The target is replication protein RepA from Candidatus Aenigmatarchaeota archaeon.

Target sequence: MFALRYIPKKISEINSKTDSRIAIVGKVIEQGENSFVLEDDSGKVEIESEEEVELNKTVRVFCSLTENQLKADIVQSLNGFDLNLFNKVKELYNKAGV

Starting antibody Fv, with heavy (H:) and light (L:) chains each numbered sequentially: VH: QVQLQQSGPGLVKPSQTLSLTCAISGDSISASKSTWNWIRQSPSRGLEWLGRIYYKSEWYNDYALSVKSRITINPDTSKNQFSLQLNSVTPEDTAVYYCARRESGTNYTLGIWGQGTLVTVSS VL: DIQMTQSPSSLSASVGDRVTITCRASQTIVFFQAWYQQKPGKAPKLLIYAIDNLASGVPSRFSGSGSGTDFTLTISSLQPEDFATYYCQQNLAPYTFGQGTKVEIK

This is the structural model for those sequences.
């Protein structure tokens, strides 16, 4: 069984020159024709997708980055996920040095 | 070859409605990978995006906040064109108006533009 | 809305000069940044997309660079047809443009 490795990233941490497979958690704030816009606390990004996504829902998107375009490989709905709480927990860990 | 051809009057009196049309050749207005935009350009404000429409099972629109209360963009699928209506114009709305197609292949830029229409708002 | 601020607003240069135009965004932009060229009486023309990719038919003397909030358009050896106004853009709706940089003959 082959497993692909995706590196978790905040939107502002995406490097179009060095990144190839990334995972982004964010809120769907816009649906386009063959894409959607994802927002986290660090920025916004448009992701190409053949799949329909629910507006205003929090998702984890496993993306391939080629030619400065993000394409969704997998869109995972995060039922009950609280992005604000997730960010606060990360902030507390950063202050504690973990 | 996708081309956008604009039409509409170049002079509009204050308080009236500005109306322009953009005709599309070489593509369908309901193509699933395209959005259809209006942009204007004036010496005082430069290039200013006004809004867009696109088709995804049904028609959607997004308008710039600065004009949202006065703007309407409509498709006309039978004529393969889309329109701009801007109500209650003032001399501040004097500008060159452009229609443009957004392209996914150039990372969602405005790659195809109409020829431009100067609209002067004056009594 | 993300504001785009260009510098300089105008410049004078000679054929063969290296020209550099900068653009600053009010917020971080990942790769939704573009450059357009406009000549009098004409619509803007796409030059650079996704920070550093040349649009089809654009000469290799044009290049884009930058990251975060700071972006640069460079013309390595200015040609007579390059005297124009250049606009930076962020292209994640709502789209916003810089105020333009006019490149004039010296």
């Amino acid at each position: 069984m082959f497993a692909l490795r995706y590196i978790p990233k905040k939107i502002s941490e995406i490097n179009s020159k060095t990144d190839s497979r990334i995972a982004i958690v964010g809120k769907v704030i816009e649906q386009g024709e063959n894409s959607f816009v994802l927002e986290d606390d660090s920025g916004k990004v448009e992701i190409e997708s053949e799949e329909e996504v629910e507006l205003n829902k929090t998702v984890r998107v496993f993306c391939s980055l080629t030619e400065n375009q993000l394409k969704a490989d997998i869109v995972q709905s995060l039922n009950g996920f609280d992005l604000n709480l997730f960010n606060k927990v990360k902030e507390l860990y950063n202050k504690a040095g973990v | 070859q996708v081309q956008l051809q604009q039409s509409g009057p170049g002079l509009v009196k204050p308080s009236q409605t500005l109306s322009l049309t953009c005709a599309i050749s070489g593509d369908s207005i309901s193509a699933s990978k395209s959005t259809w935009n209006w942009i204007r350009q004036s010496p005082s404000r430069g290039l200013e995006w006004l809004g867009r429409i696109y088709y995804k099972s049904e028609w959607y629109n997004d308008y710039a906040l600065s004009v949202k209360s006065r703007i309407t963009i409509n498709p006309d699928t039978s004529k393969n064109q889309f329109s701009l209506q801007l109500n209650s114009v003032t001399p501040e709305d004097t500008a060159v108006y452009y229609c443009a197609r957004r392209e996914s292949g150039t990372n969602y830029t405005l790659g195809i533009w109409g020829q431009g229409t100067l609209v002067t708002v004056s009594s | 809305d993300i504001q785009m601020t260009q510098s300089p607003s105008s410049l004078s240069a000679s054929v063969g000069d290296r020209v550099t135009i900068t653009c600053r965004a009010s917020q971080t932009i990942v790769f939704f940044q573009a450059w357009y060229q406009q000549k009098p009486g004409k619509a803007p023309k796409l030059l650079i997309y996704a920070i550093d990719n040349l649009a089809s038919g654009v000469p290799s003397r044009f290049s884009g660079s930058g990251s975060g909030t700071d972006f640069t358009l460079t013309i390595s050896s200015l040609q007579p047809e390059d005297f124009a106004t250049y606009y930076c853009q962020q292209n994640l709706a709502p789209y916003t443009f810089g105020q333009g940089t006019k490149v004039e003959i010296k």

Every structure and binding outcome described here comes from prediction, and none has been measured.

The first candidate, L:F31H, brings a large loss of predicted affinity. In the baseline, L:Phe31 of CDR-L1 rests against Leu65, Asn68 and Leu70 of the target. With histidine there, the antibody cannot be placed with confidence, so there are no new contacts to inspect. Histidine keeps a flat ring but is smaller and much more polar, which probably makes it a poor partner for the two leucines. The phenylalanine stays.

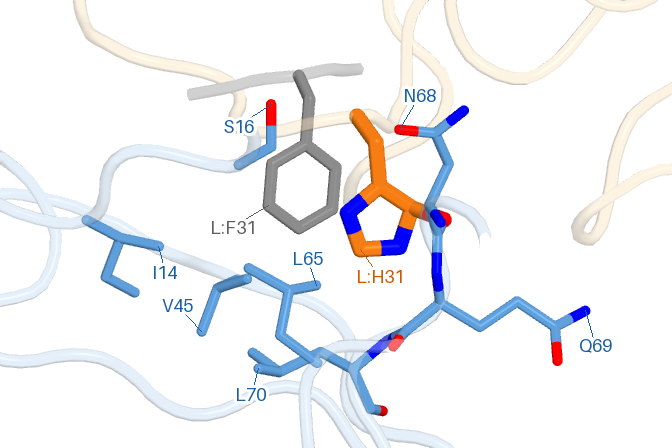
L:F31H, with the old side chain in gray, the new one in orange, and target residues including Leu65, Asn68 and Leu70 in blue. In every panel, a dashed line is a polar contact in that particular model; the text follows the consensus of the predictions, so the two can differ.

Next comes H:Y108H in CDR-H3, and its predicted binding is weaker than the baseline's. H:Tyr108 lies against the target's Glu46, whereas the histidine candidate yields no reliable arrangement of the complex. The larger tyrosine ring may cover the glutamate's methylene groups better, though that inference rests on the old contact alone.

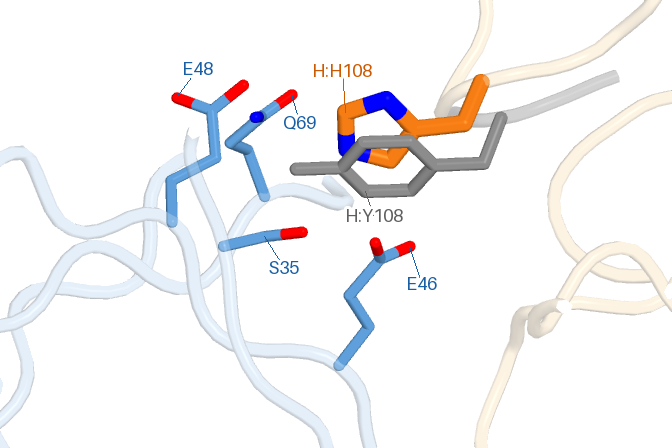
H:Y108H beside the target's Ser35, Glu46, Glu48 and Gln69.

As far as predicted binding goes, H:S104N, also in CDR-H3, is detrimental. H:Ser104 hydrogen-bonds through its backbone to the target's Gln69, and with asparagine the binding mode becomes uncertain. Asparagine has the same backbone groups to offer, so the contact itself does not explain the loss. Perhaps the larger side chain disturbs the shape of the loop.

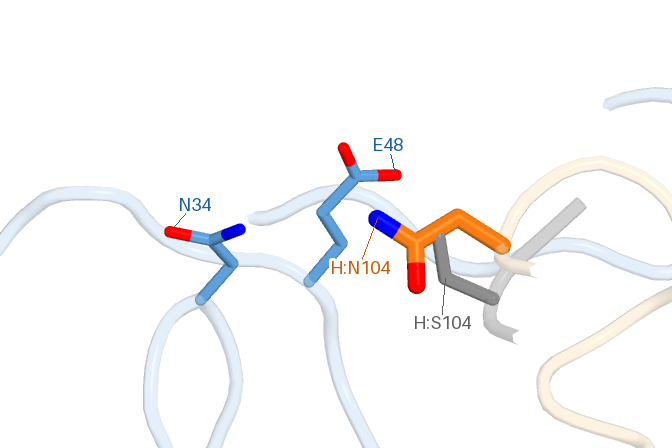
H:S104N with the target's Asn34 and Glu48.

In the H:Y54F candidate, the modelled association with the target is stronger than in the baseline. H:Tyr54 of CDR-H2 sits against the target's Gly32 and hydrogen-bonds to the backbone of Gln31. Phenylalanine gives up that bond and lies across both Gly32 and Glu33, while H:Tyr108 picks up a contact with Ser35. A hydroxyl must shed water to bond at an interface, so it may have been worth less here than a well-seated ring. This candidate becomes the baseline.

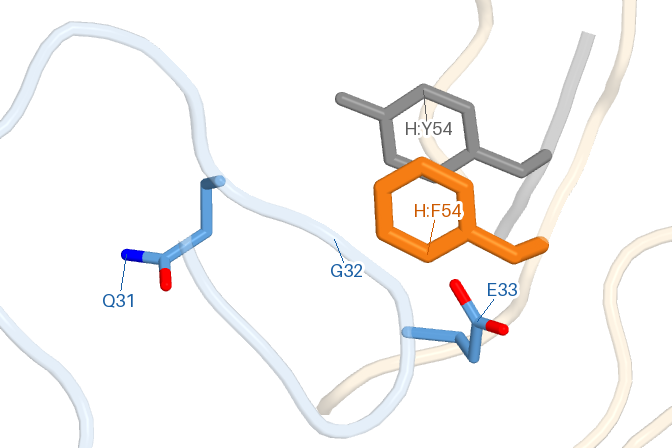
H:Y54F alongside the target's Gln31, Gly32 and Glu33.

According to the prediction, L:F32N binds the target better than this new baseline. In CDR-L1, L:Phe32 leans on the target's Val45 and Glu46, and asparagine replaces that packing with a hydrogen bond to Glu46. An amide donor plausibly suits this acidic residue better than a phenyl ring does. Elsewhere, L:Leu92 gains contact with Val37, while L:Asp52 loses its salt bridge to Lys17. The change is carried forward together with H:Y54F.

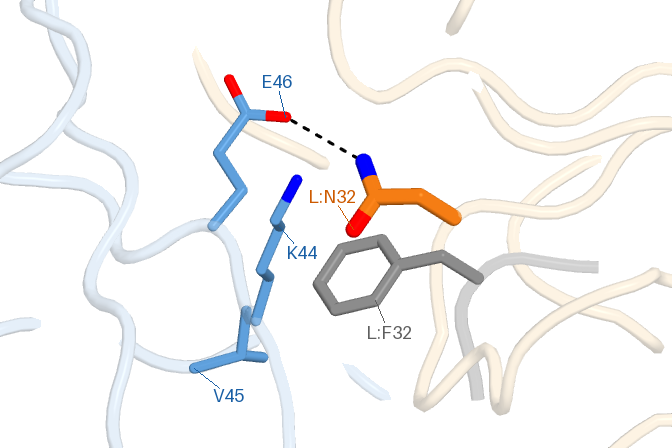
L:F32N next to the target's Lys44, Val45 and Glu46.

H:R102K, in CDR-H3, leads to a loss of predicted affinity. H:Arg102 forms a salt bridge with the target's Glu46, and the lysine pairs with Glu33 instead. New contacts appear from H:Thr106 to Glu48 and from L:Phe31 to Val45, but H:Lys33 leaves Asn34, L:Phe31 leaves Ile14, and L:Asn53 loses its hydrogen bond to the Glu67 backbone. Positive charge alone seems insufficient, perhaps because arginine's broad guanidinium can donate hydrogen bonds over a wider span.

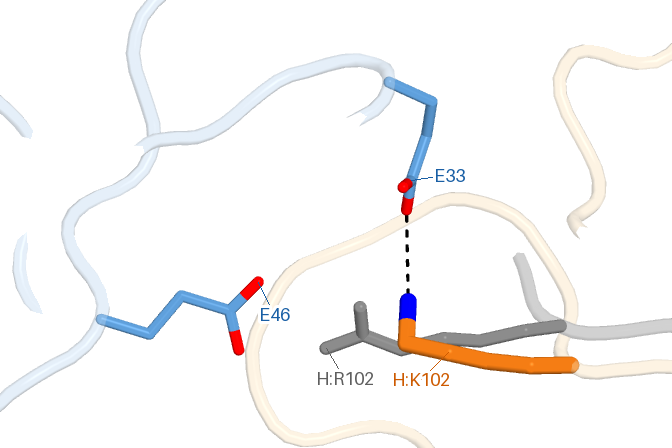
H:R102K with the target's Glu33 and Glu46.

The next candidate is L:N32P, whose computed binding is weaker than the baseline's. The hydrogen bond from L:Asn32 to the target's Glu46 disappears, and proline finds no lasting contact of its own. The links from H:Lys33 to Asn34 and from L:Asn53 to Glu67 go as well. Proline has no donor to offer and restricts the backbone, and either property could matter in this part of CDR-L1.

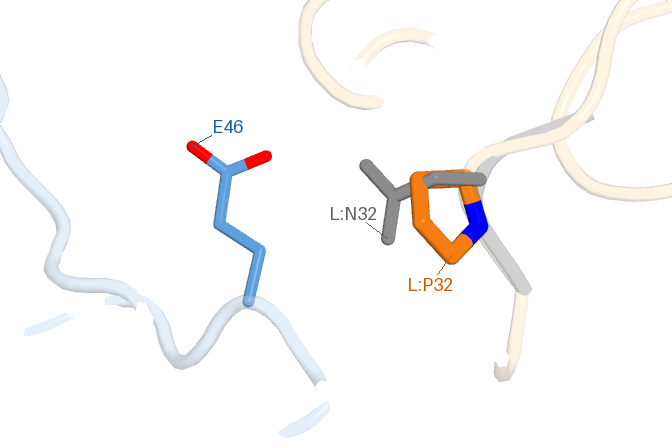
L:N32P near the target's Glu46.

For predicted binding, the combination of H:T106H in CDR-H3 and L:L92N in CDR-L3 is severely detrimental. Neither H:Thr106 nor its replacement engages the target consistently. L:Leu92, however, nestles against the target's Val37, Lys44 and Glu46, whereas asparagine only grazes Lys44, Val45 and Glu46. L:Phe31 also loses Ile14, and L:Asn53 its bond to Glu67. Lost leucine packing is the likelier cause, but this candidate cannot separate the two changes.

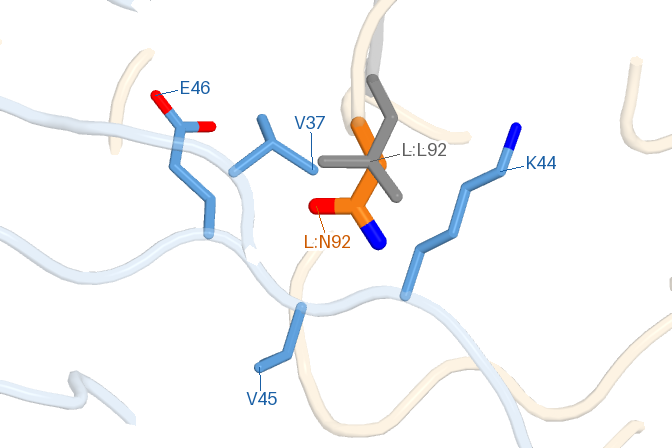
L:L92N among the target's Val37, Lys44, Val45 and Glu46.

With H:N107S and L:I51K together, the expected hold on the target is weaker than in the baseline. In CDR-H3, H:Asn107 just brushes the target's Gln69, and serine is similarly tentative with Glu67, Asn68 and Gln69. In CDR-L2, both L:Ile51 and the lysine make only glancing contact with Asn68. H:Lys33 loses its packing against Asn34, but the contacts at the changed positions offer no clear explanation.

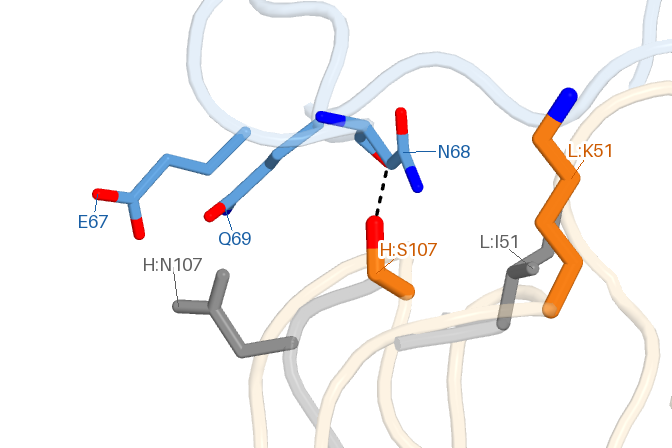
H:N107S and L:I51K with the target's Glu67, Asn68 and Gln69.

The prediction has L:F31D binding far worse than the baseline. Here L:Phe31 spans the target's Ile14, Ser16, Leu65, Asn68 and Leu70, while aspartate scarcely reaches Ser16 and Asn68. CDR-L2 loses hydrogen bonds too, from L:Ala50 and L:Asp52 to Asn68 and from L:Asn53 to Glu67. A new contact between L:Thr28 and Ser12 and the restored bridge from L:Asp52 to Lys17 do not compensate. Taken with the histidine result, this suggests that the patch needs a large nonpolar side chain.

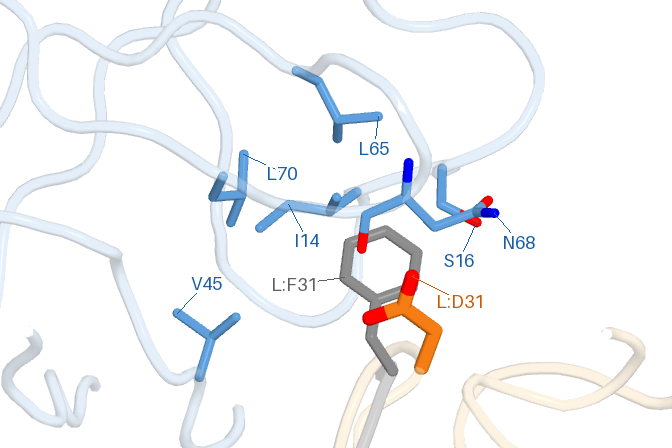
L:F31D amid target residues including Ile14, Ser16, Leu65, Asn68 and Leu70.

L:L92A produces a large drop in predicted affinity. Where L:Leu92 fits against the target's Val37, Lys44 and Glu46, alanine only skims Val37 and Glu46. The hydrogen bond from L:Asn32 to Glu46 is also lost, although L:Ala50 gains packing against Asn68. This time the change stands alone, so the leucine itself matters. Alanine is nonpolar but short, and the earlier asparagine is similar in size but polar, so the site probably needs both bulk and hydrophobicity.

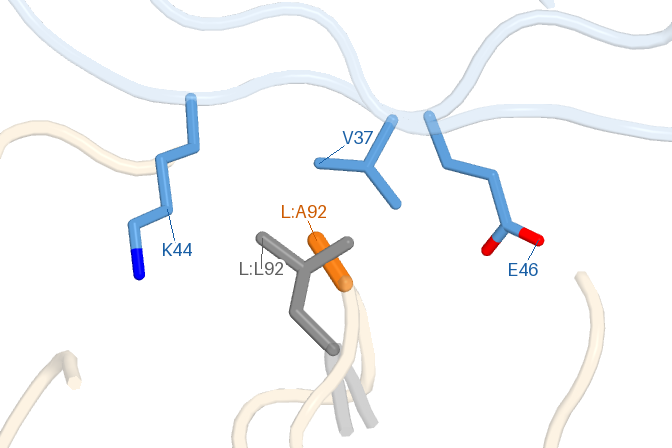
L:L92A with the target's Val37, Lys44 and Glu46.

H:N107S is now assessed by itself, and its predicted binding is on par with the baseline's. Asparagine and serine both make only marginal contact with the target's Gln69, so little is at stake in the exchange. The earlier paired loss therefore probably comes from L:I51K, alone or in combination with the serine. The baseline keeps H:Asn107.

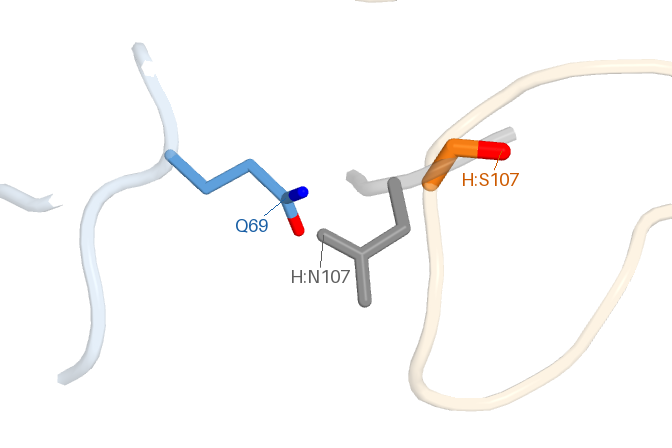
H:N107S beside the target's Gln69.

In terms of modelled binding, H:R52G combined with H:R102K is detrimental. H:Arg52 of CDR-H2 forms a salt bridge with the target's Glu30, and glycine offers nothing in its place. H:Lys102 this time preserves the bridge to Glu46, so lysine can evidently pair with either Glu33 or Glu46. Removing an ion pair could well hurt, but H:R102K is already unfavorable alone, which leaves the cost of H:R52G unresolved.

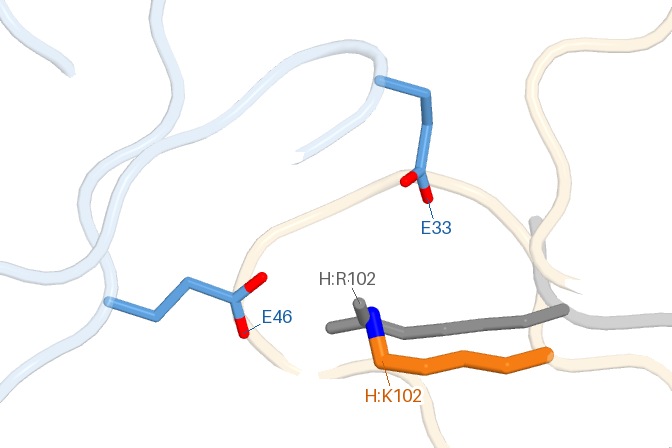
H:R102K in the paired candidate, with the target's Glu33 and Glu46.

In the H:K56Y candidate, the computed association is far weaker than in the baseline. H:Lys56 of CDR-H2 lies along the target's Glu33. Tyrosine instead meets Gln31, Glu54 and Leu55 and hydrogen-bonds to the Val53 backbone, and the antibody shifts on the target. H:Lys33 parts from Asn34, L:Phe31 from Ile14, and L:Asn53 from Glu67. The ring's new contacts seem to come at the expense of the wider fit, and it also removes a positive charge facing an acidic surface.

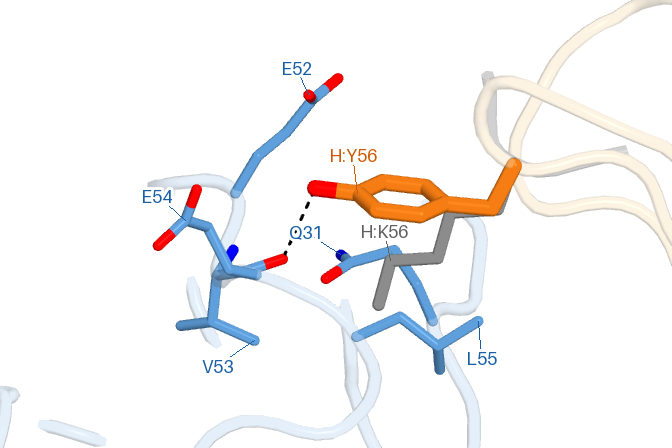
H:K56Y, with the old binder laid onto the new pose, near the target's Gln31, Glu52, Val53, Glu54 and Leu55.

By the prediction, H:Y60D binds worse than the baseline. H:Tyr60 of CDR-H2 makes only a light contact with the target's Gln31, and aspartate makes no persistent one. So small a difference hardly explains the result. An added carboxylate may be unwelcome near this glutamate-rich stretch of the target, or the ring may help support its own loop.

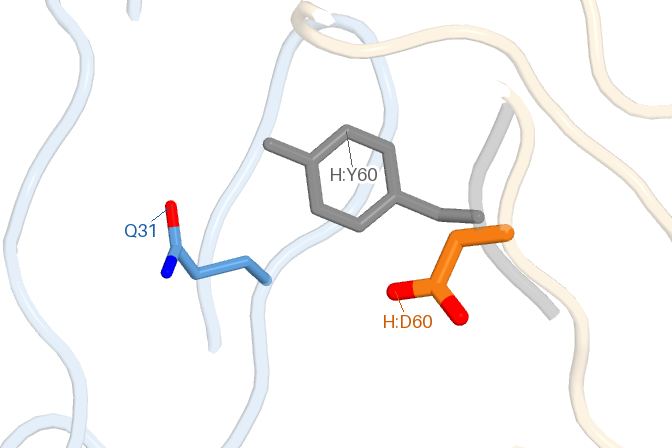
H:Y60D near the target's Gln31.

Together, H:T35A in CDR-H1 and L:P94S in CDR-L3 give a gain in predicted affinity. H:Thr35 hydrogen-bonds to the target's Glu33, which alanine hardly reaches, and neither L:Pro94 nor the serine holds a stable target contact. The gains appear in CDR-H3: H:Arg102 now lies against Glu33 and hydrogen-bonds to Ser35, and H:Tyr108 bonds to Asn34. Meanwhile H:Lys56 gives up its packing against Glu33. The smaller alanine may let Glu33 settle against the arginine, or serine may relax CDR-L3, but neither change is tested alone. Both are kept.

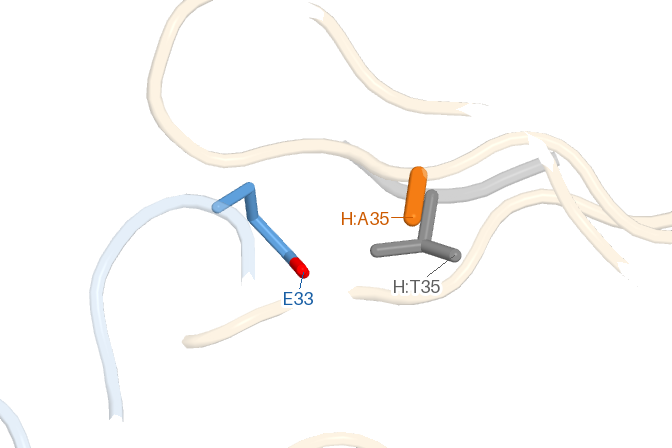
H:T35A with the target's Glu33.

That candidate is the best overall. It carries H:T35A, H:Y54F, L:F32N and L:P94S, has a confidently modelled interface, and is predicted to bind far better than the starting antibody.

Its sequence: VH: QVQLQQSGPGLVKPSQTLSLTCAISGDSISASKSAWNWIRQSPSRGLEWLGRIFYKSEWYNDYALSVKSRITINPDTSKNQFSLQLNSVTPEDTAVYYCARRESGTNYTLGIWGQGTLVTVSS VL: DIQMTQSPSSLSASVGDRVTITCRASQTIVFNQAWYQQKPGKAPKLLIYAIDNLASGVPSRFSGSGSGTDFTLTISSLQPEDFATYYCQQNLASYTFGQGTKVEIK

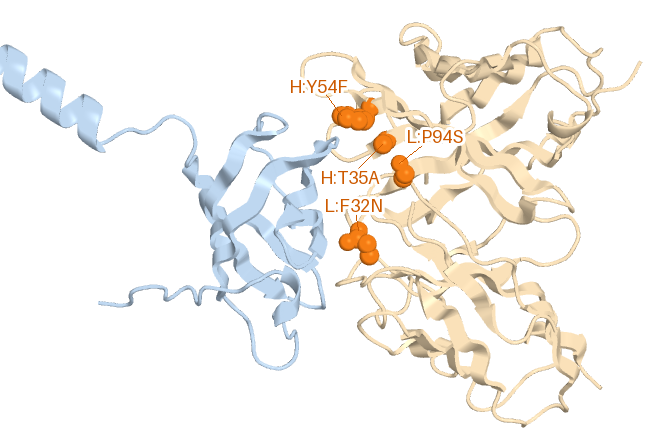
The whole final complex, with the target in pale blue, the binder in pale orange, and the side chains from H:T35A, H:Y54F, L:F32N and L:P94S as orange spheres.

The predictions favor a binder with two bulky hydrophobic anchors on the light chain. L:Phe31 covers the target's patch around Ile14, Leu65 and Leu70, and L:Leu92 fits against Val37 and the strand from Lys44 to Glu46. Around the target's Glu46 they favor an amide at L:Asn32, a large ring at H:Tyr108, and the guanidinium of H:Arg102, which in the final model bridges to both Glu46 and Glu33.

Over the target's Gly32 and Glu33, the plain ring of H:Phe54 is preferred to tyrosine. Nearby, H:Lys56 hydrogen-bonds to the backbone of Glu33 and Glu50, and H:Lys33 forms a salt bridge with Glu50, while CDR-L2 supplies hydrogen bonds to Glu67 and Asn68. The small residues H:Ala35 and L:Ser94 are favored as a pair.

The predictions argue most strongly against shrinking either anchor or making it polar, and against tyrosine in place of H:Lys56. They also disfavor proline for L:Asn32, lysine for H:Arg102, histidine for H:Tyr108, asparagine for H:Ser104 and aspartate for H:Tyr60. On this largely acidic surface, they favor keeping the hydrophobic patches covered and meeting the glutamates with well-placed donors and positive charges.